The binder covers a patch of helix, strand and loop on an AlpA family phage regulatory protein from Pseudomonadota, a surface where aromatic and aliphatic side chains lie among charged ones.

Target: MQTAPQSSEQSNSPPIPIKALRIKDVLEKTGLSRTHTYRLIERGDHPKPIQLSERVFLWDEADIDEWLIAKFKEAR

Starting nanobody (VHH): EVQLQASGGGLVQPGGSLRLSCAASGITFLIYSMSWYRQAPGKQREVVATIYLFGPTEYQDSVEGRFTISRDMAKNTVYLQMNSLKPEDTAVYFCNALVIGDEGEYYWGQGTQVTVSS

Predicted structure:
Amino acid sequence: MQTAPQSSEQSNSPPIPIKALRIKDVLEKTGLSRTHTYRLIERGDHPKPIQLSERVFLWDEADIDEWLIAKFKEAR
Amino acid sequence: EVQLQASGGGLVQPGGSLRLSCAASGITFLIYSMSWYRQAPGKQREVVATIYLFGPTEYQDSVEGRFTISRDMAKNTVYLQMNSLKPEDTAVYFCNALVIGDEGEYYWGQGTQVTVSS
């Protein structure tokens, strides 16, 4: 059952597939170096990973995509 | 690879204070968490305090309120401010980092001796 907080506007769209990325996938998608990416993460200027397990860290591809879109819009 | 350098141990009287430092150096890394462990003679190594990159700090019950873990992101250094020290705090203190590379990897520093005695 849907919870009360969900927007009715989203009920008409198909669910967006979730894709988890590892750091290598993030770097490939953004085109940034590992060092630069880590510095941005430390400053709070890049999407954060989640810790799925003790040694596994993942990014949500949608967060990376939204971040990139925002960056390109800022440059315009 | 990451190298951890712990320092700041010493001899102090009960009720005194010490500040431990753990500096991380190496090639490209992102530290997800830093922890201080301690090991008293004849006892198992135990976690004392942990600080997470984006999240809270955690403390062993016996040190909460007396110890404060903090982080200097620019220096990749974590501190353990130890106040109101007791003889029971006597131990070798180790720092440990969980580093994000392709997978999470744990790194250990050398220990620094803390002795609380009259």

All structures and binding effects here are computed estimates that have not been tested in the laboratory. Numbering is sequential along each chain and follows no antibody scheme. Target residues are marked as such; all others belong to the nanobody, whose binding loops are CDR1, CDR2 and CDR3. Each mutant is built on and compared with the running best, initially the starting design.

## Mutant 1

What does L98F/Y106R do in CDR3?

Result: The pair is predicted to be harmful. Originally, L98 rests against target F57 and Y106 hydrogen-bonds to target E54. Arginine could in principle pair with that glutamate, but the mutant has no reliable pose in which to check.

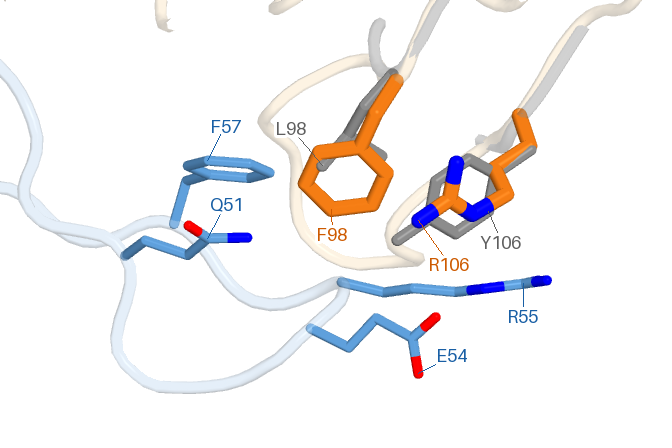
L98F/Y106R overlaid on the earlier pose near target E54 and F57, with old side chains gray, new ones orange and target residues blue. The close-ups each come from a single predicted structure, whose polar contacts are dashed; some don't hold up in repeat predictions, and the text doesn't count them.

## Mutant 2

How does G55K/G104Y fare, replacing glycines in CDR2 and CDR3?

Result: The calculation disfavors it. G55 has no lasting contact, while G104 forms a backbone-to-backbone hydrogen bond with target R55. A bulky side chain might disturb that close approach, though the mutant's placement is uncertain.

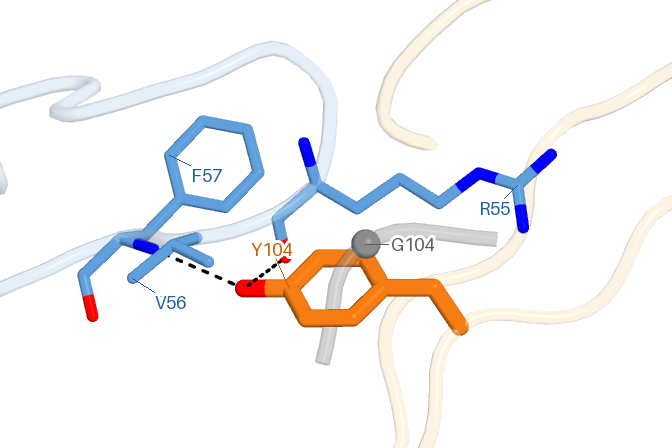
G104Y beside target R55, V56 and F57.

## Mutant 3

What comes of the hydrophobic swaps L30V/I100M?

Result: They are expected to hurt. L30 in CDR1 lies against target Y38, I41 and E42, while I100 in CDR3 meets target F57 and bonds through its backbone to target Y38. Shape may matter as well as hydrophobicity, but the new contacts are unresolved.

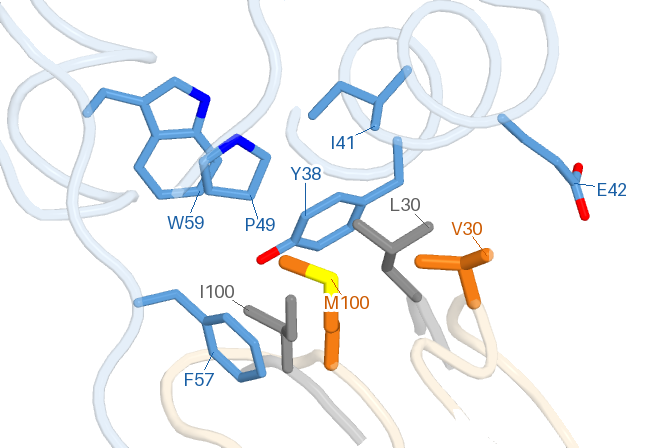
L30V/I100M among target Y38, I41, E42 and F57.

## Mutant 4

How does CDR1 respond to F29W/Y32T?

Result: This mutant is expected to be a weaker binder. F29 only grazes target Y38 and E42, whereas Y32 leans on target Q51 and F57. One ring grows and the other disappears, and without a dependable pose neither swap can be singled out.

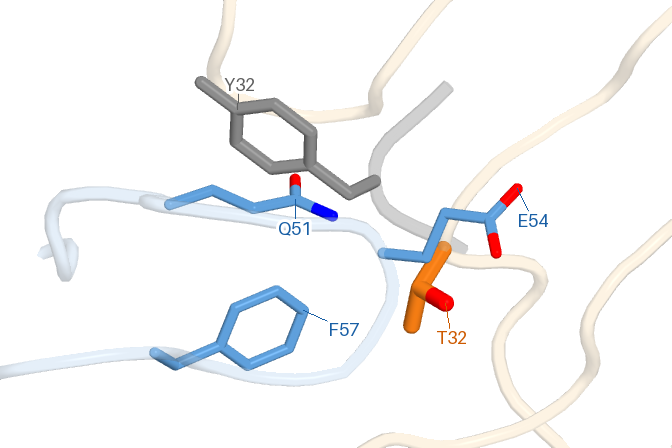
Y32T near target Q51, E54 and F57.

## Mutant 5

What happens with I100L/D102R in CDR3?

Result: The swaps are predicted to be harmful. Leucine reshapes the side chain next to target F57, and arginine replaces an aspartate that forms salt bridges with target K24 and R34. Charge repulsion is a plausible cause, although the mutant cannot be placed confidently.

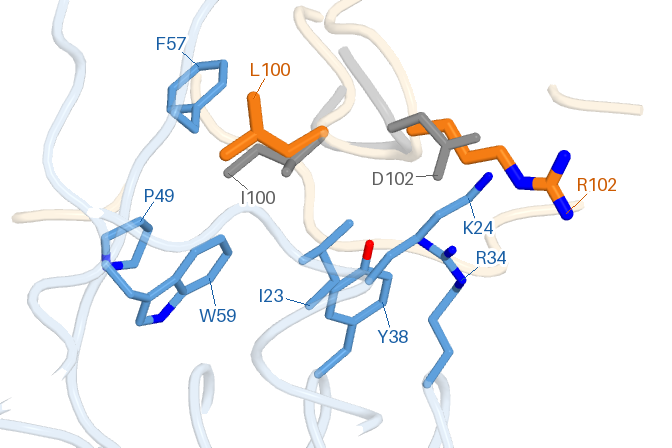
I100L/D102R overlaid on the earlier pose, with target K24, R34, Y38 and F57.

## Mutant 6

What is the effect of G55K/I100L?

Result: It is predicted to be helpful and becomes the running best. K55 brushes target Q51. L100, branching farther from the backbone than isoleucine, nestles against both target Y38 and F57, and G101 takes over the backbone hydrogen bond to target Y38. Y106 now bonds to the backbone of target E54.

Both swaps appeared in disfavored mutants, so either their earlier partners were the problem or these two work best together.

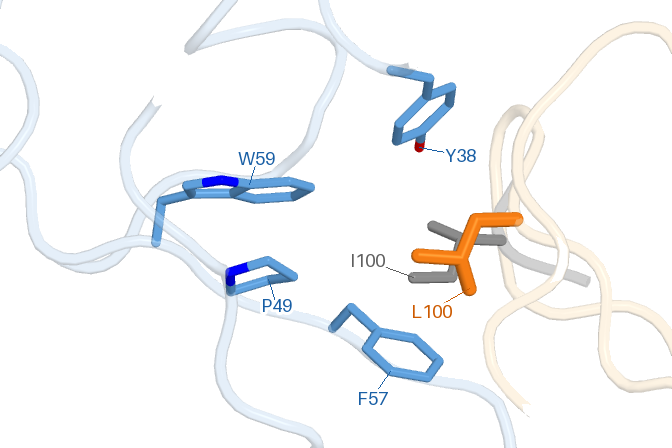
I100L among target Y38, P49, F57 and W59.

## Mutant 7

What do two more CDR3 rings, L98F/G104Y, bring?

Result: The calculation strongly disfavors them. L98 had touched target F57, and G104 had bonded to the backbone of target R55. No trustworthy pose emerges, perhaps because the loop in this arrangement lacks room for the added bulk.

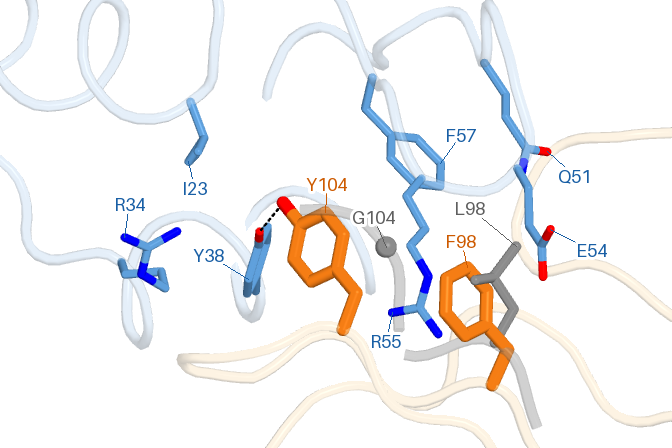
L98F/G104Y with target R34, Y38, R55 and F57.

## Mutant 8

How does Y32S/L98F do, removing a ring from CDR1 and adding one to CDR3?

Result: It is expected to be a stronger binder, and both swaps are kept. The pose shifts, and both positions leave target F57. S32 hydrogen-bonds to target Q51 and the backbone of target E54, while F98 lies along target E54 and R55, whose side chains offer nonpolar stems.

Y52 and the L53 backbone also engage target Q51, while M73 leaves target E42 and the earlier backbone bonds of G101 and G104 go. Since L98F was disfavored twice alongside Y32, the small serine may make room for it.

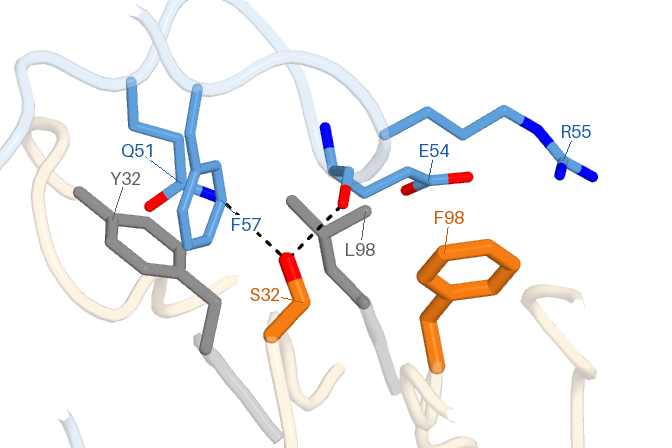
Y32S/L98F beside target Q51, E54, R55 and F57.

## Mutant 9

What follows from resizing two phenylalanines with F54V/F98W?

Result: The pair is expected to hurt badly. F54 in CDR2 sits against target I41, K48, P49 and F57, with its backbone bonded to target Q51. Valine probably cannot span that patch, and tryptophan may crowd target E54 and R55, but the mutant's pose is too uncertain to tell.

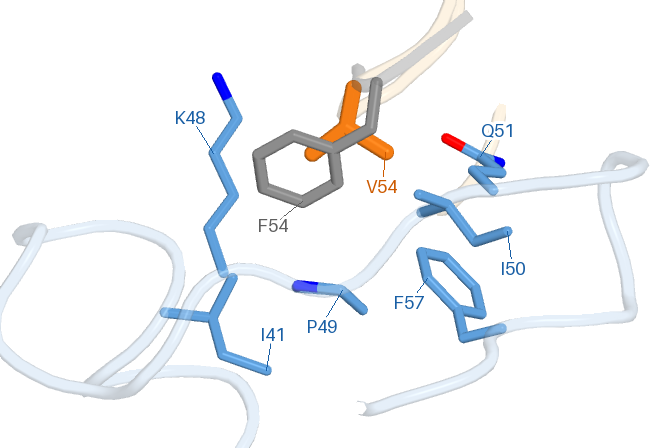
F54V near target I41, K48, P49 and F57.

## Mutant 10

And what of F54I/Y106F?

Result: It is predicted to be very harmful. Isoleucine removes the flat ring beside target I41 and P49, and phenylalanine lacks the hydroxyl that Y106 can offer target E54. Either loss could matter, and no reliable pose distinguishes them.

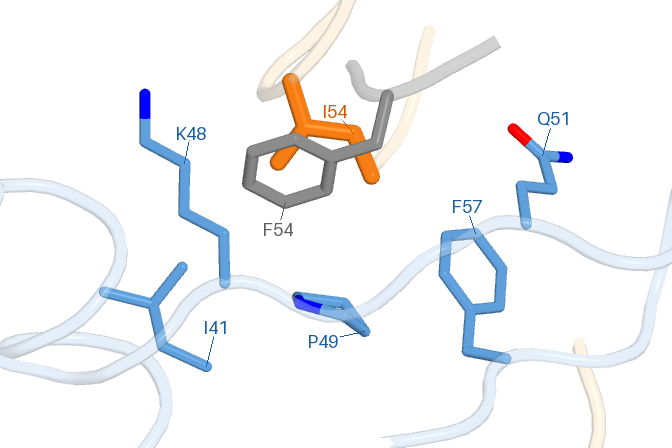
F54I with target I41, K48, P49 and Q51.

## Mutant 11

How do the aromatic swaps K55Y/L100W turn out?

Result: A much weaker binder is expected. Y55 touches target Q51 and L52, as lysine did. W100 keeps target Y38 and F57 and also reaches target I23 and W59, but L30 loses target I41 and L53 loses its backbone bond to target Q51. The extra bulk may pry neighboring contacts apart.

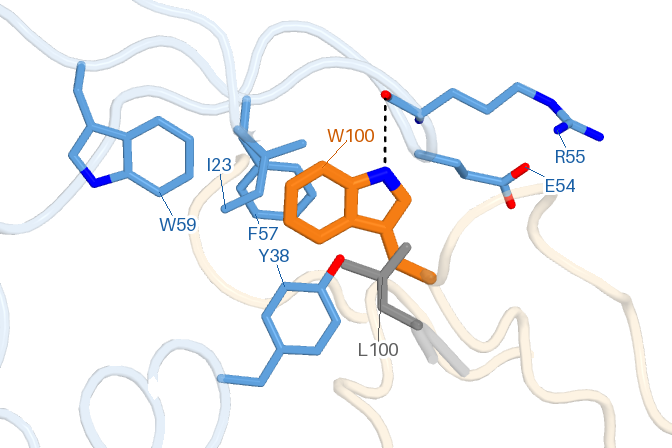
L100W among target I23, Y38, F57 and W59.

## Mutant 12

What does L30E/L53I change in CDR1 and CDR2?

Result: The calculation disfavors the pair. L30 had reached target Y38, I41, E42 and F57, and E30 retains only the first. I53 keeps the backbone bond to target Q51 and adds target F57, but L100 loses target Y38. Glutamate likely suits this partly hydrophobic spot poorly, especially beside the acidic target E42.

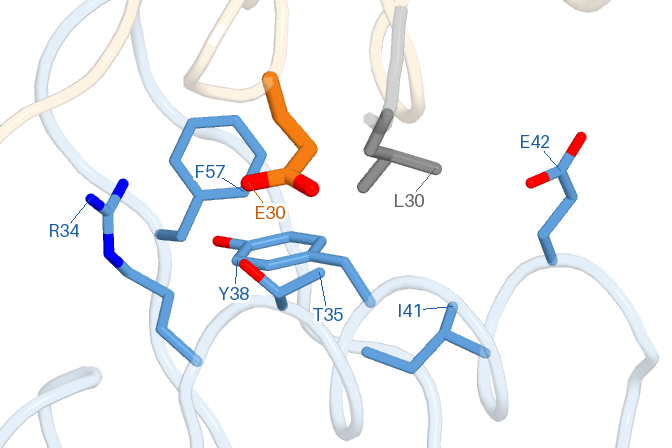
L30E near target Y38, I41, E42 and F57.

## Mutant 13

How does CDR3 take F98N/L100I?

Result: These swaps are expected to hurt considerably. N98 trades the ring's contact with target E54 and R55 for a hydrogen bond to the target E54 backbone, and S32 loses a bond to target Q51. I100 keeps leucine's partners, which makes the missing ring the likelier, though unproven, cause.

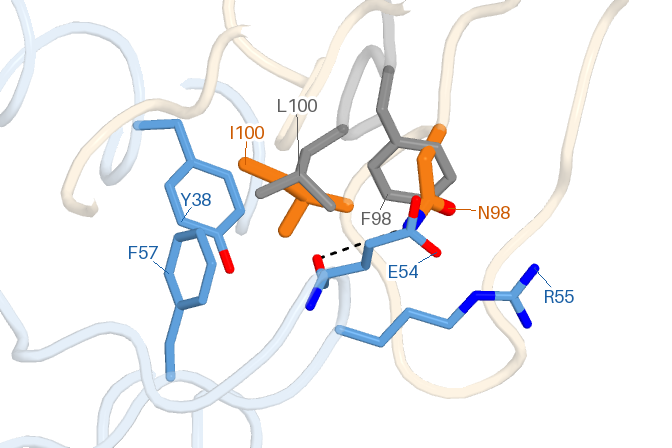
F98N/L100I beside target Y38, E54, R55 and F57.

## Mutant 14

What about the neighboring CDR1 swaps F29Y/L30F?

Result: They are predicted to be harmful. F29 had skimmed target T35, and Y29 finds no stable partner. F30 holds target Y38, I41 and F57 but gives up target E42. These small differences do not clearly explain the outcome.

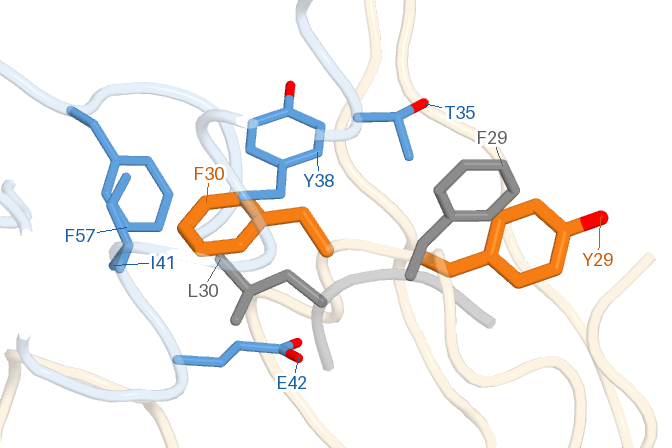
F29Y/L30F with target T35, Y38, I41 and E42.

## Mutant 15

Where does T28N/G104Y lead?

Result: The calculation favors it, and it becomes the running best. Position 28 in CDR1 has no persistent contact before or after. G104 had only grazed target R55, whereas Y104 lies against target R34 and Y38 and hydrogen-bonds to the latter, a good use of a ring with a polar tip.

The D102 backbone gains a bond to target R34 and K55 reaches target S53, although L30 loses target I41 and F54 loses target F57. The contacts point to tyrosine without isolating it. Unlike in mutants 2 and 7, the glycine it replaces has no backbone bond left to lose, which may explain the different outcome.

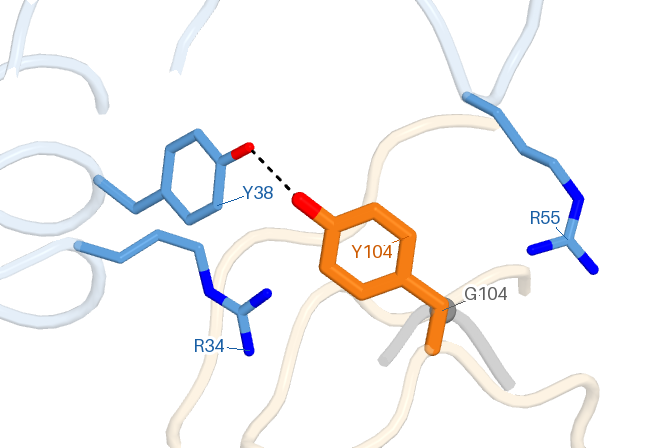
G104Y beside target R34, Y38 and R55.

## Mutant 16

What happens when CDR3 receives F98P/G101E?

Result: The pair is predicted to be highly harmful. E101 forms a salt bridge with target R34 in place of a backbone bond, but P98 keeps only target R55 of the ring's two partners. The pose shifts, S32 loses a bond to target Q51, and S33 loses one to target E54. The new contacts apparently cannot compensate.

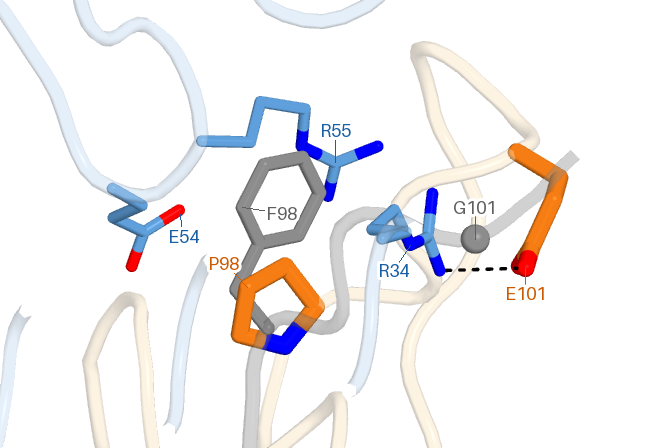
F98P/G101E near target R34, E54 and R55, with the old binder overlaid on the new pose.

## Mutant 17

How do the more polar side chains of F98H/Y104D perform?

Result: This is expected to be a far weaker binder. H98 stays against target E54 and R55 and bonds to the former's backbone. D104 forms salt bridges with target R34 and R55 but abandons target Y38, and S32 again loses a bond to target Q51. Polar groups must shed water to pair up, so they may return less than the aromatic contacts they replace.

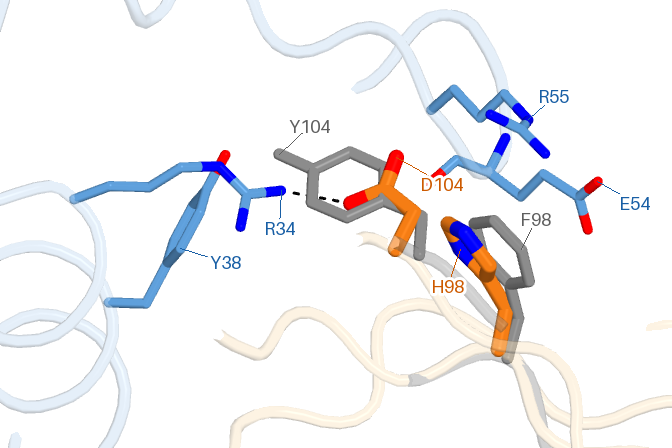
F98H/Y104D with target R34, Y38, E54 and R55.

## Mutant 18

What does L30F/S33A do in CDR1?

Result: It is expected to hurt. F30 adds target I41 to leucine's contacts, but A33 lacks the hydroxyl for bonding to target E54. S32 also loses a bond to target Q51, K55 leaves target S53, and Y104 no longer rests on target Y38. Either the missing hydroxyl or the larger ring could be responsible.

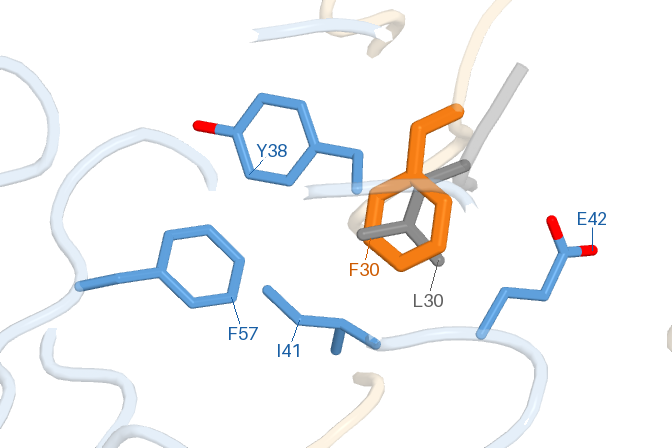
L30F among target Y38, I41, E42 and F57.

## The overall best

Mutant 15 is the overall best, carrying T28N/Y32S/G55K/L98F/I100L/G104Y. It is expected to be a far stronger binder than the start, with moderate confidence in its modeled interface.

Final sequence: EVQLQASGGGLVQPGGSLRLSCAASGINFLISSMSWYRQAPGKQREVVATIYLFKPTEYQDSVEGRFTISRDMAKNTVYLQMNSLKPEDTAVYFCNAFVLGDEYEYYWGQGTQVTVSS

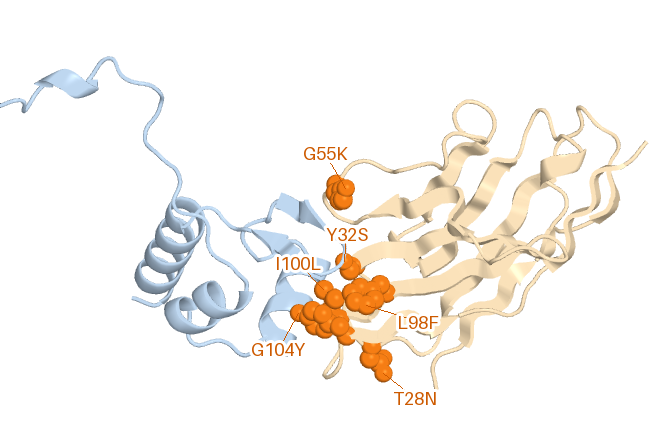
The whole final complex, with the target pale blue, the binder pale orange and side chains that differ from the start as orange spheres.

## What does this target want from a binder?

Because the swaps came in pairs, preferences at single positions are inferences. Against the target helix bearing R34 and Y38, the predictions favor leucine at binder position 30, tyrosine at 104, and a leucine at 100 that also reaches target F57. They favor phenylalanine at 54, against target I41, K48 and P49, and at 98, along target E54 and R55.

Target Q51 and E54 anchor the polar side of the modeled interface, taking hydrogen bonds from S32, S33, Y106 and the backbones of L53 and F54, with K55 lying alongside. Context appears to matter, since F98 and Y104 are favored only in designs that carry S32.

The predictions disfavor mutants that replace F54 with a branched aliphatic residue, exchange F98 for polar residues, proline or tryptophan, put valine, glutamate or phenylalanine at 30, enlarge 100 to tryptophan, reverse the charge at 102, or strip the hydroxyl from 33 or 106. Overall, they favor well-fitted rings and leucines around an intact hydrogen-bond network over extra bulk or new salt bridges that disturb it.